The target is the cell fate regulator YlbF (YheA/YmcA/DUF963 family) from Alicyclobacillus.

Target sequence: MNPYDHAHALARAMQAWEPYQRAKRAKEAIERDEPTKQMVLDFYRRQYQLEAKRLRGEEPTQEELETLRRLSEIVQLHQDARAYLEADLELQRLWMDIQRIVAEPLEDVRLWSLDDIMREMGRES

Starting nanobody, numbered sequentially like the target: EVQLVESGGGLVQAGGSLRLSCAASGFIFGIYNTYWYRQAPGKEREWVAAINDYGITLYADSVKGRFTISRDNSKNTVYLQMNSLKPEDTAVYYCNVERAVFLFFSFFYWGQGTQVTVSS

Predicted starting complex, target first:
Amino acid sequence: MNPYDHAHALARAMQAWEPYQRAKRAKEAIERDEPTKQMVLDFYRRQYQLEAKRLRGEEPTQEELETLRRLSEIVQLHQDARAYLEADLELQRLWMDIQRIVAEPLEDVRLWSLDDIMREMGRES
Amino acid sequence: EVQLVESGGGLVQAGGSLRLSCAASGFIFGIYNTYWYRQAPGKEREWVAAINDYGITLYADSVKGRFTISRDNSKNTVYLQMNSLKPEDTAVYYCNVERAVFLFFSFFYWGQGTQVTVSS
Repeated sequence: MNPYDHAHALARAMQAWEPYQRAKRAKEAIERDEPTKQMVLDFYRRQYQLEAKRLRGEEPTQEELETLRRLSEIVQLHQDARAYLEADLELQRLWMDIQRIVAEPLEDVRLWSLDDIMREMGRES
Repeated sequence: EVQLVESGGGLVQAGGSLRLSCAASGFIFGIYNTYWYRQAPGKEREWVAAINDYGITLYADSVKGRFTISRDNSKNTVYLQMNSLKPEDTAVYYCNVERAVFLFFSFFYWGQGTQVTVSS
């Protein structure tokens, strides 16, 4: 039994899964309307800018978060954009669960645990 | 440090309602995905509901239409309103927050859980 064969089978299963298909259909619908596409892209650019700020060690301000929330409300008025955002959240959850399942067996072979590292990082913040 | 405290569980008759709370310290809910999971004895933990940093919500099919997840940023608290409860909803309910670190995997912060028991 080859773990790579199972990984490829998992990738195929994810593509066949309904949340993936909903995201794909929503993406295609957004791409047919250039103003909607640009609005959704601008929304994601702003989100990633705040994420980059966090990676540099800064937290977003409440004003920045409120601005992103208001933009999100506007984007969600578009049926296809809302459908994409919903599918994206579901795919993020699926990916998080899969990461946990795959990573959990590897903890047995590590010199230290991921939980210990996370507790140490939390104390340093 | 990040801490999550669930509360609001209890014993309730079938058809009843409960509201669970997940209070956070050490971070602000408004920039992270927050999830509710539940675990019945002898079963694996299962996902129940999600709310992202933009207010988009999702629900497991088994609870759709009966449960509502919401967030109050002024109180730094996420809620799960559970209506029309059934005995199969009996479980320990956990809130969970995802924070991405190192680009390639998420770290999970779990609370202690709150017991919900639904009697027939």

All structures and binding effects here are computer predictions, not measurements.

## Mutant 1

The binder's Ile28 has no steady target contact, and its Asn33 hydrogen-bonds to target Gln92. What do I28N and N33L do in CDR1?

Result: Predicted affinity is about the same, and the starting design remains the incumbent. Leu33 packs against target Leu89 and Gln92, perhaps offsetting the lost hydrogen bond.

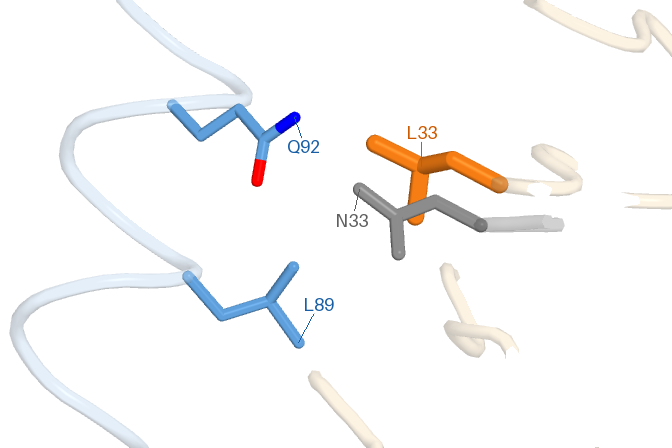
N33L beside target Leu89 and Gln92, with the old side chain gray, the new one orange and target residues blue. Here and below, any dashes link polar atoms that lie close in one sampled model; the text follows the consensus of the predictions, so the two can differ.

## Mutant 2

In CDR2, Tyr54 rests against target Phe43, Gln47 and Leu68, its backbone hydrogen-bonded to Ser72. In CDR3, Arg99 has no steady partner. How do Y54H and R99G fare?

Result: The mutant comes out behind in the prediction, with no reliable pose. Histidine may be too polar for this partly hydrophobic patch, though glycine could also loosen CDR3.

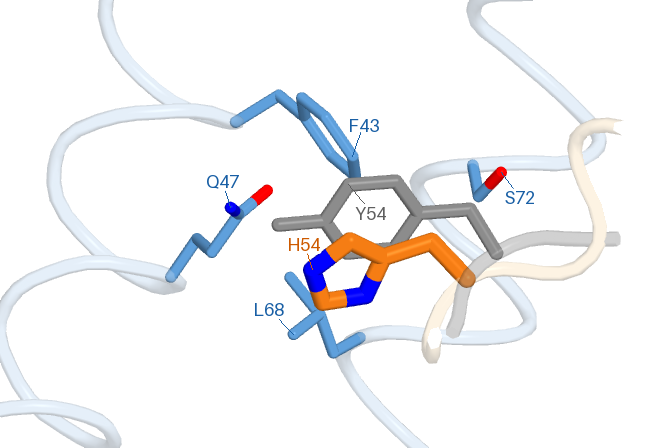
Y54H with target Phe43, Gln47, Leu68 and Ser72.

## Mutant 3

CDR3's Phe107 lies against target Leu114 and Met118. Does F107L change anything?

Result: Predicted affinity holds level, and the incumbent stays. Leucine keeps only the contact with target Leu114, suggesting that the ring adds little.

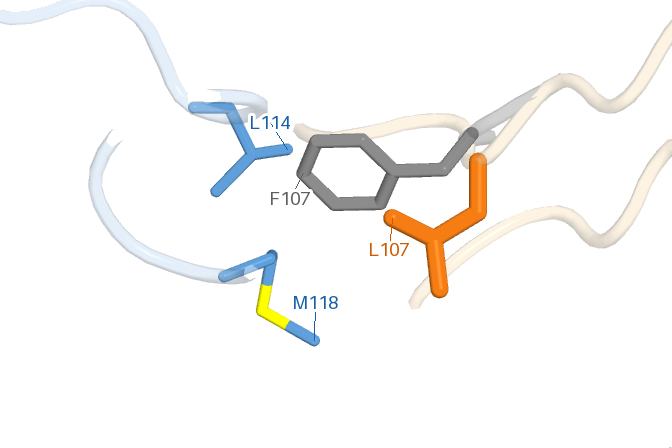
F107L with target Leu114 and Met118.

## Mutant 4

What happens when I28T replaces the binder's unpartnered Ile28 and Y54K replaces its tyrosine beside target Phe43 and Leu68?

Result: Predicted affinity is lower, and the pose is uncertain. Burying a charged lysine among hydrophobic residues is a plausible cost, but the mutations are not tested separately.

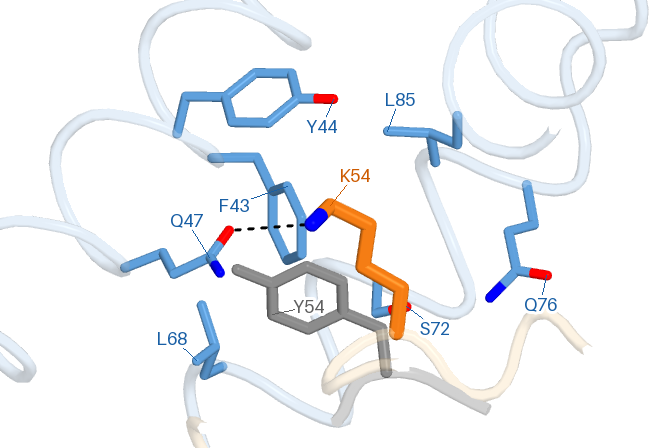
Y54K with nearby target residues, including Phe43, Gln47 and Leu68.

## Mutant 5

Val101 in CDR3 only grazes target Met121. What does V101E do?

Result: The prediction is essentially unchanged, so the incumbent stays. Glutamate finds no steady partner and probably remains in water, where its charge costs little.

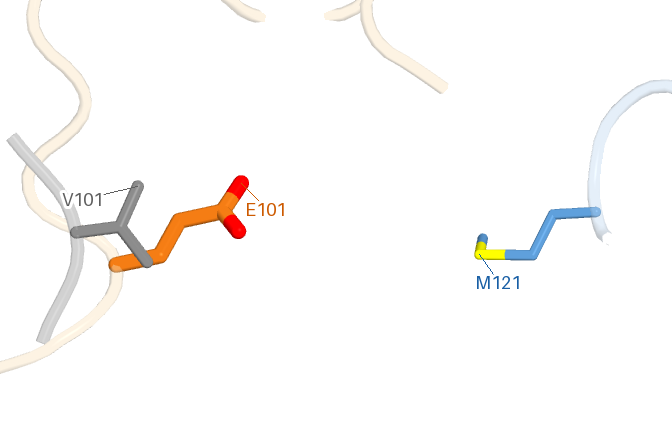
V101E near target Met121.

## Mutant 6

CDR2's Asn52 brushes target Leu89, while its Tyr54 packs against target Phe43, Gln47 and Leu68. How does N52D combine with Y54H?

Result: This pair comes out behind in the prediction and cannot be placed with confidence. Both His54 mutants lose ground, casting suspicion on histidine, although aspartate beside a leucine may also hurt.

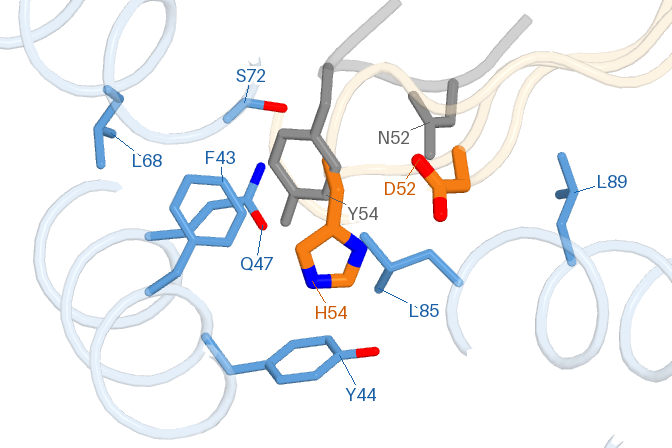
Y54H and N52D with target residues including Phe43, Leu68 and Leu89.

## Mutant 7

In CDR1, Gly30 lightly touches target Leu65, and Ile31 skims target Arg54 and Pro60. What follows from G30R and I31F?

Result: Predicted affinity is higher, making this mutant the incumbent. Arg30 packs against target Leu65, and Phe31 against target Arg54, Pro60 and Leu65, so the larger side chains probably fill unused space. The pose also shifts: binder Arg99 forms a salt bridge with target Glu51, and binder Tyr54 moves its backbone hydrogen bond to target Gln76.

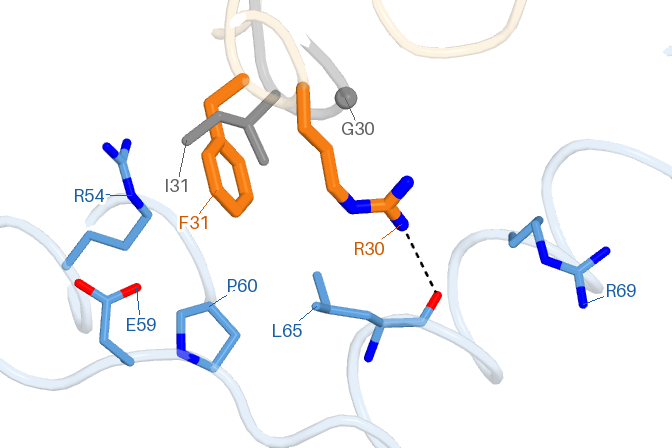
I31F and G30R with target residues including Arg54, Pro60 and Leu65.

## Mutant 8

The binder's Tyr54 now packs against target Phe43, Gln47 and Ser72. How does Y54M compare?

Result: Methionine comes out ahead in the prediction and is carried forward. It keeps the backbone bond to target Gln76 and nestles among Phe43, Tyr44, Ser72, Val75 and Leu85. A flexible, nonpolar chain appears to fit this pocket better than a rigid ring or a polar group. Binder Phe31 also moves onto target Gln47 and Leu50.

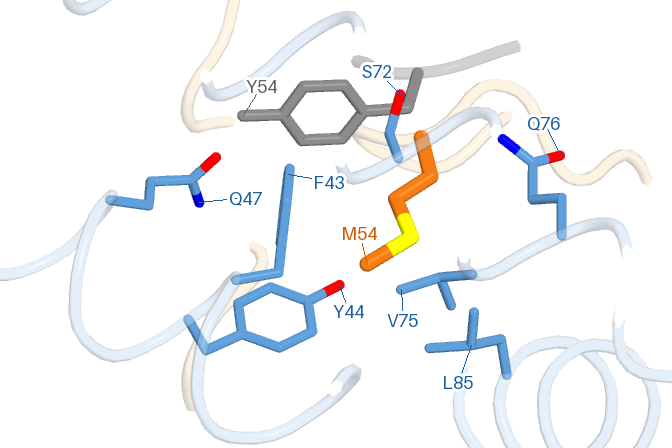
Y54M with target residues including Phe43, Tyr44, Val75 and Leu85.

## Mutant 9

CDR2's Ile56 sits against target Gln76, Leu85 and Glu86, and the backbone of CDR3's Ala100 hydrogen-bonds to target Gln92. What do I56G and A100L do?

Result: Predicted affinity is far lower, with no dependable pose. Glycine removes a packing side chain and leucine may crowd the interface; either could be responsible.

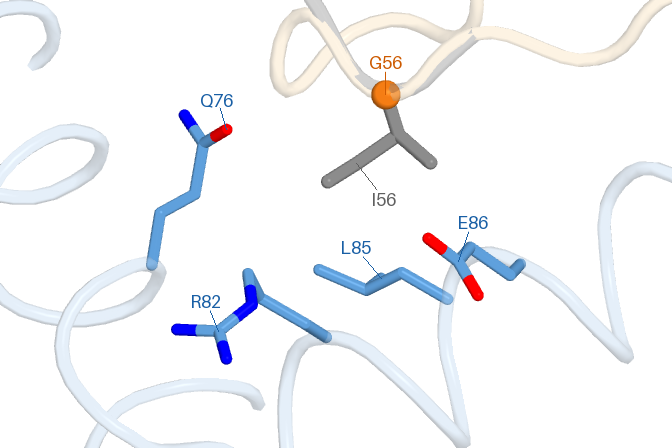
I56G laid onto the incumbent's pose, with target Gln76, Arg82, Leu85 and Glu86.

## Mutant 10

The binder's Asn33 touches target Leu89 and hydrogen-bonds to Gln92, while its Tyr35 spans target Leu89, Arg93 and Met96. How do N33M and Y35L fare?

Result: The mutant comes out far behind in the prediction, and its placement is uncertain. Since position 33 tolerated leucine earlier, losing the broad tyrosine ring is the likelier cause, though unproven.

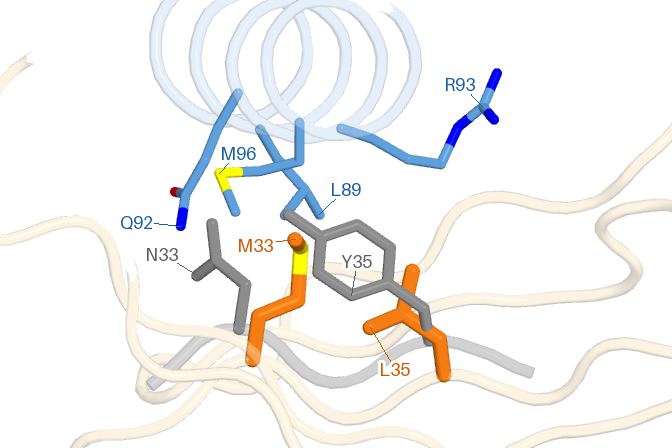
N33M and Y35L with target Leu89, Gln92, Arg93 and Met96.

## Mutant 11

CDR2's Asp53 hydrogen-bonds to target Tyr44 and Gln47, and CDR3's Glu98 packs against target Met96. What is the effect of D53S and E98Q?

Result: Predicted affinity is higher, and both mutations enter the incumbent. Ser53 keeps the bond to target Gln47, Gln98 only grazes the target, and binder Tyr32 gains a hydrogen bond to target Glu51. Removing two negative charges may make the interface cheaper to bury.

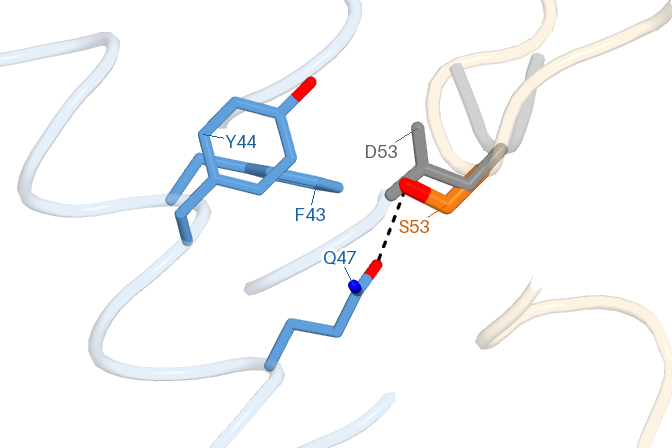
D53S with target Phe43, Tyr44 and Gln47.

## Mutant 12

The binder's Phe31 covers target Gln47, Leu50 and Glu51, and its Phe108 in CDR3 rests on target Met96. What about F31L with F108H?

Result: Predicted affinity is much lower. The pose shifts, Leu31 loses target Gln47, His108 has no steady contact, and binder Tyr32 loses its bond to target Glu51. The two phenylalanines may help brace the binder.

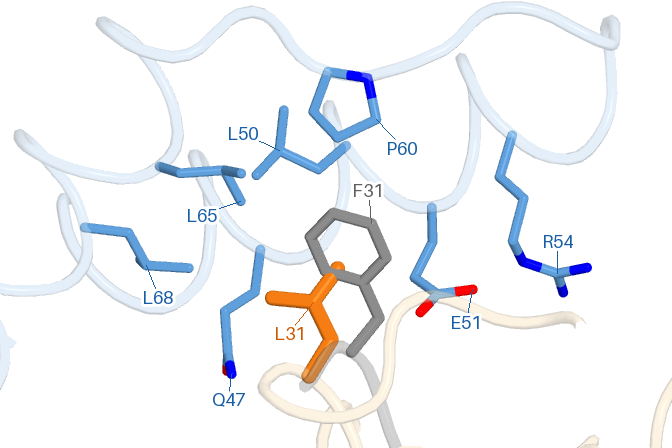
F31L with target residues including Gln47, Leu50 and Glu51.

## Mutant 13

CDR1's Tyr32 packs against and hydrogen-bonds to target Glu51, while binder Phe108 meets target Met96. How do Y32D and F108H perform?

Result: They come out behind in the prediction. His108 still reaches target Met96, but Asp32 has no steady partner, possibly because it is short and repelled by target Glu51. Binder Arg99 also sits near the like-charged target Arg54.

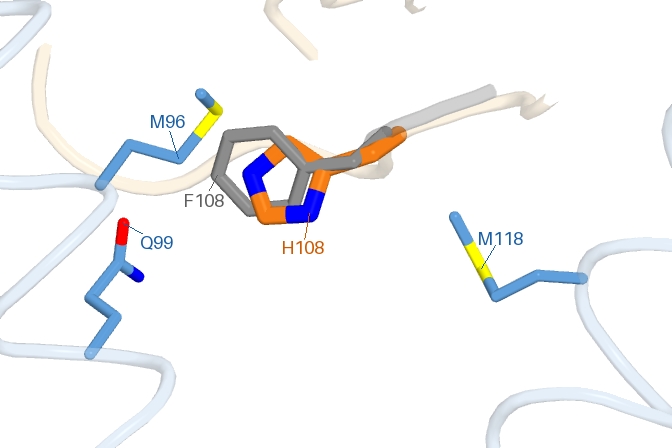
F108H with target Met96, Gln99 and Met118.

## Mutant 14

The binder's Met54 fills the pocket around target Phe43 and Val75, and its Gln98 brushes target Gln92 and Met96. What happens when M54Y and Q98E restore the starting residues?

Result: The mutant comes out well behind in the prediction. Tyr54 returns to its original contacts, leaving target Tyr44, Val75 and Leu85. Glu98 packs against target Met96, and binder Tyr32 loses its bond to target Glu51. This fits a preference for methionine, though the restored charge may contribute.

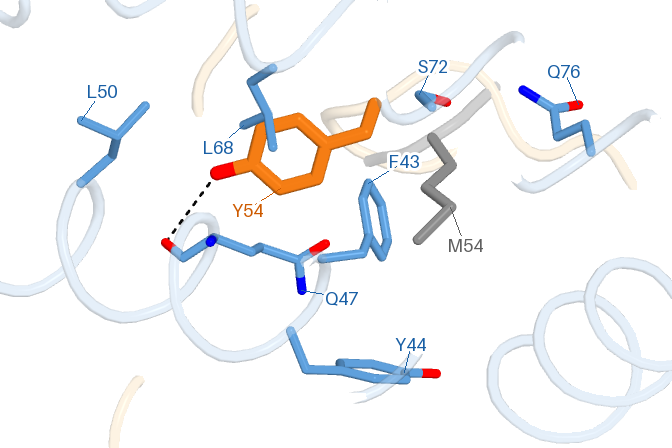
M54Y with target residues including Phe43, Gln47, Leu68 and Ser72.

## Mutant 15

CDR2's Ser53 hydrogen-bonds to target Gln47, whereas CDR3's Ser106 has no steady partner. What do S53M and S106L bring?

Result: Predicted affinity is lower, even though Met53 packs against target Gln47 and Leu106 against target Gln99. The hydrogen bond disappears and binder Met54 loses target Tyr44, hinting that bulk at position 53 disturbs the neighboring pocket.

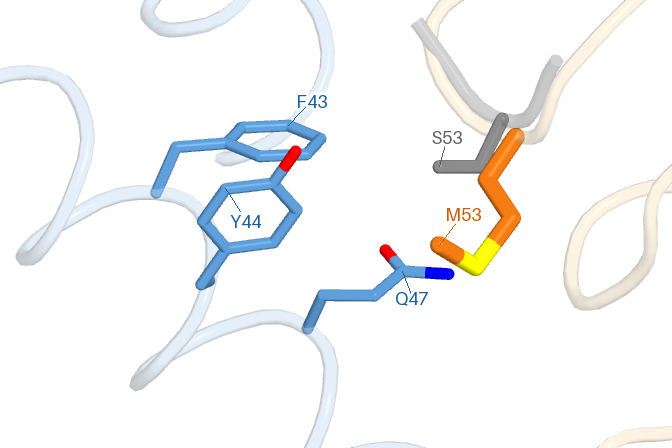
S53M with target Phe43, Tyr44 and Gln47.

## Mutant 16

The binder's Ile56 leans on target Gln76, Leu85 and Glu86, and its Leu103 in CDR3 makes no steady contact. How does I56G fare alongside L103P?

Result: The pair comes out behind in the prediction. Pro103 reaches target Gln92, but Gly56 merely skims target Gln76 and Leu89. Both Gly56 mutants lose ground, suggesting that isoleucine's packing matters.

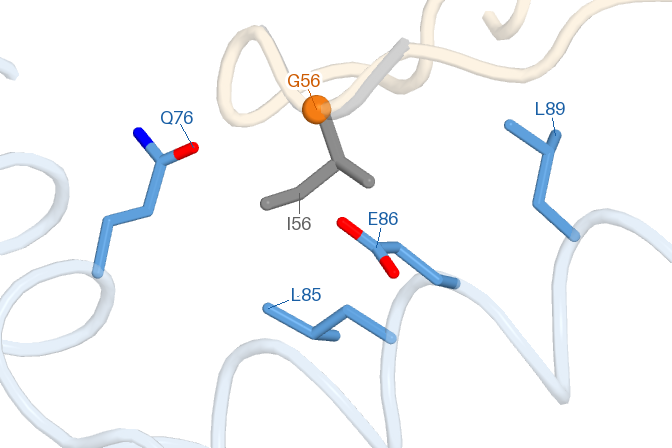
I56G with target Gln76, Leu85, Glu86 and Leu89.

## Mutant 17

In CDR3, Asn96 grazes target Met96, and Arg99 now only lightly touches target Glu51 and Leu55. What do N96Q and R99Y change?

Result: Predicted affinity stays about level, and the incumbent is kept. Gln96 packs against target Met96, Tyr99 meets target Met118, and new hydrogen bonds appear elsewhere. These contacts do not explain the lack of gain.

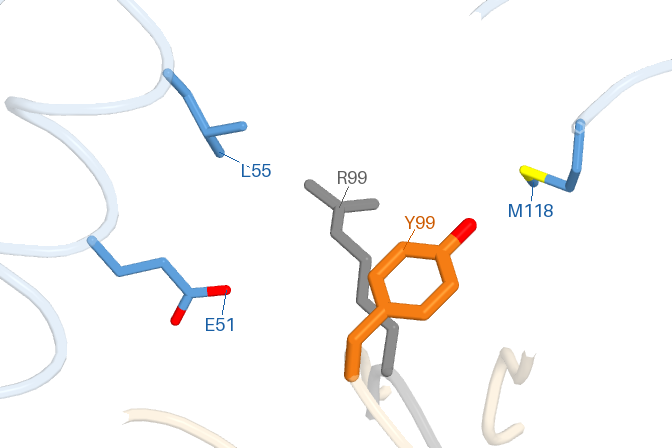
R99Y with target Glu51, Leu55 and Met118.

## Mutant 18

CDR2's Ile51 brushes target Leu89, and CDR3's Leu103 still lacks a steady partner. What comes of I51L and L103F?

Result: Predicted affinity is higher, and this mutant becomes the incumbent. Leu51 remains marginal, while Phe103 packs against target Leu91, Gln92 and Trp95, its backbone hydrogen-bonding to Trp95. The ring covering this largely hydrophobic patch is the likelier source of the gain, though it is not tested alone.

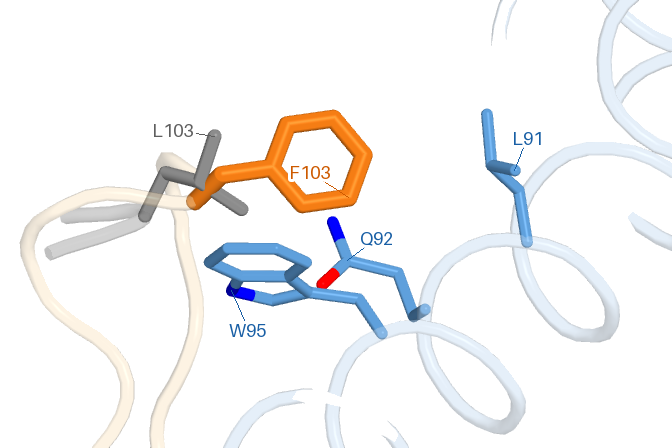
L103F with target Leu91, Gln92 and Trp95.

## The final design

The best design overall carries G30R, I31F, I51L, D53S, Y54M, E98Q and L103F. It comes out far ahead of the start in the prediction, with moderate confidence in its modelled interface.

Final sequence: EVQLVESGGGLVQAGGSLRLSCAASGFIFRFYNTYWYRQAPGKEREWVAALNSMGITLYADSVKGRFTISRDNSKNTVYLQMNSLKPEDTAVYYCNVQRAVFFFFSFFYWGQGTQVTVSS

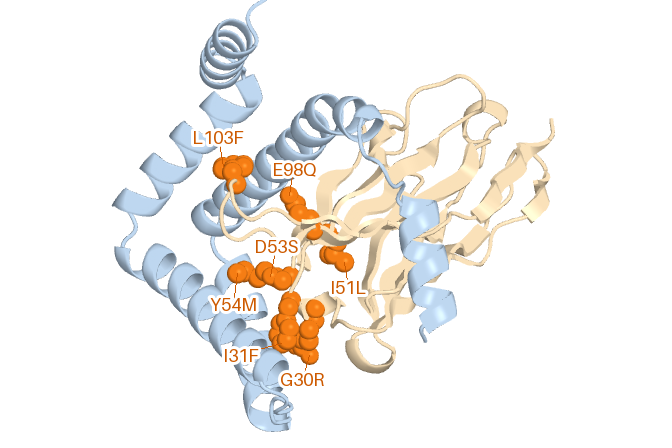
The final complex, with the target pale blue, the binder pale orange and side chains that differ from the start as orange spheres.

## What this target wants

The predictions favor nonpolar packing against the target's helices. The clearest preference is methionine at binder position 54, in the pocket lined by target Phe43, Tyr44, Val75 and Leu85, with Ile56 packing nearby.

Evidence from paired mutations also favors aromatic binder residues: Phe31 and Tyr32 around target Gln47, Leu50 and Glu51; Tyr35 and Phe108 at target Met96; and Phe103 at target Leu91 and Trp95. The favored designs have a small, neutral hydrogen-bonding residue at binder position 53, facing target Gln47, and a neutral one at 98. Binder framework residues Tyr37 and Trp47 meet target Asp97 and Arg93, respectively, but remain untested, while binder positions 101 and 107 tolerate the changes tried.

On the binder, the predictions argue against histidine, lysine or a return to tyrosine at 54, glycine at 56, methionine at 53, aspartate at 32, and smaller replacements for the rings at 31, 35 and 108.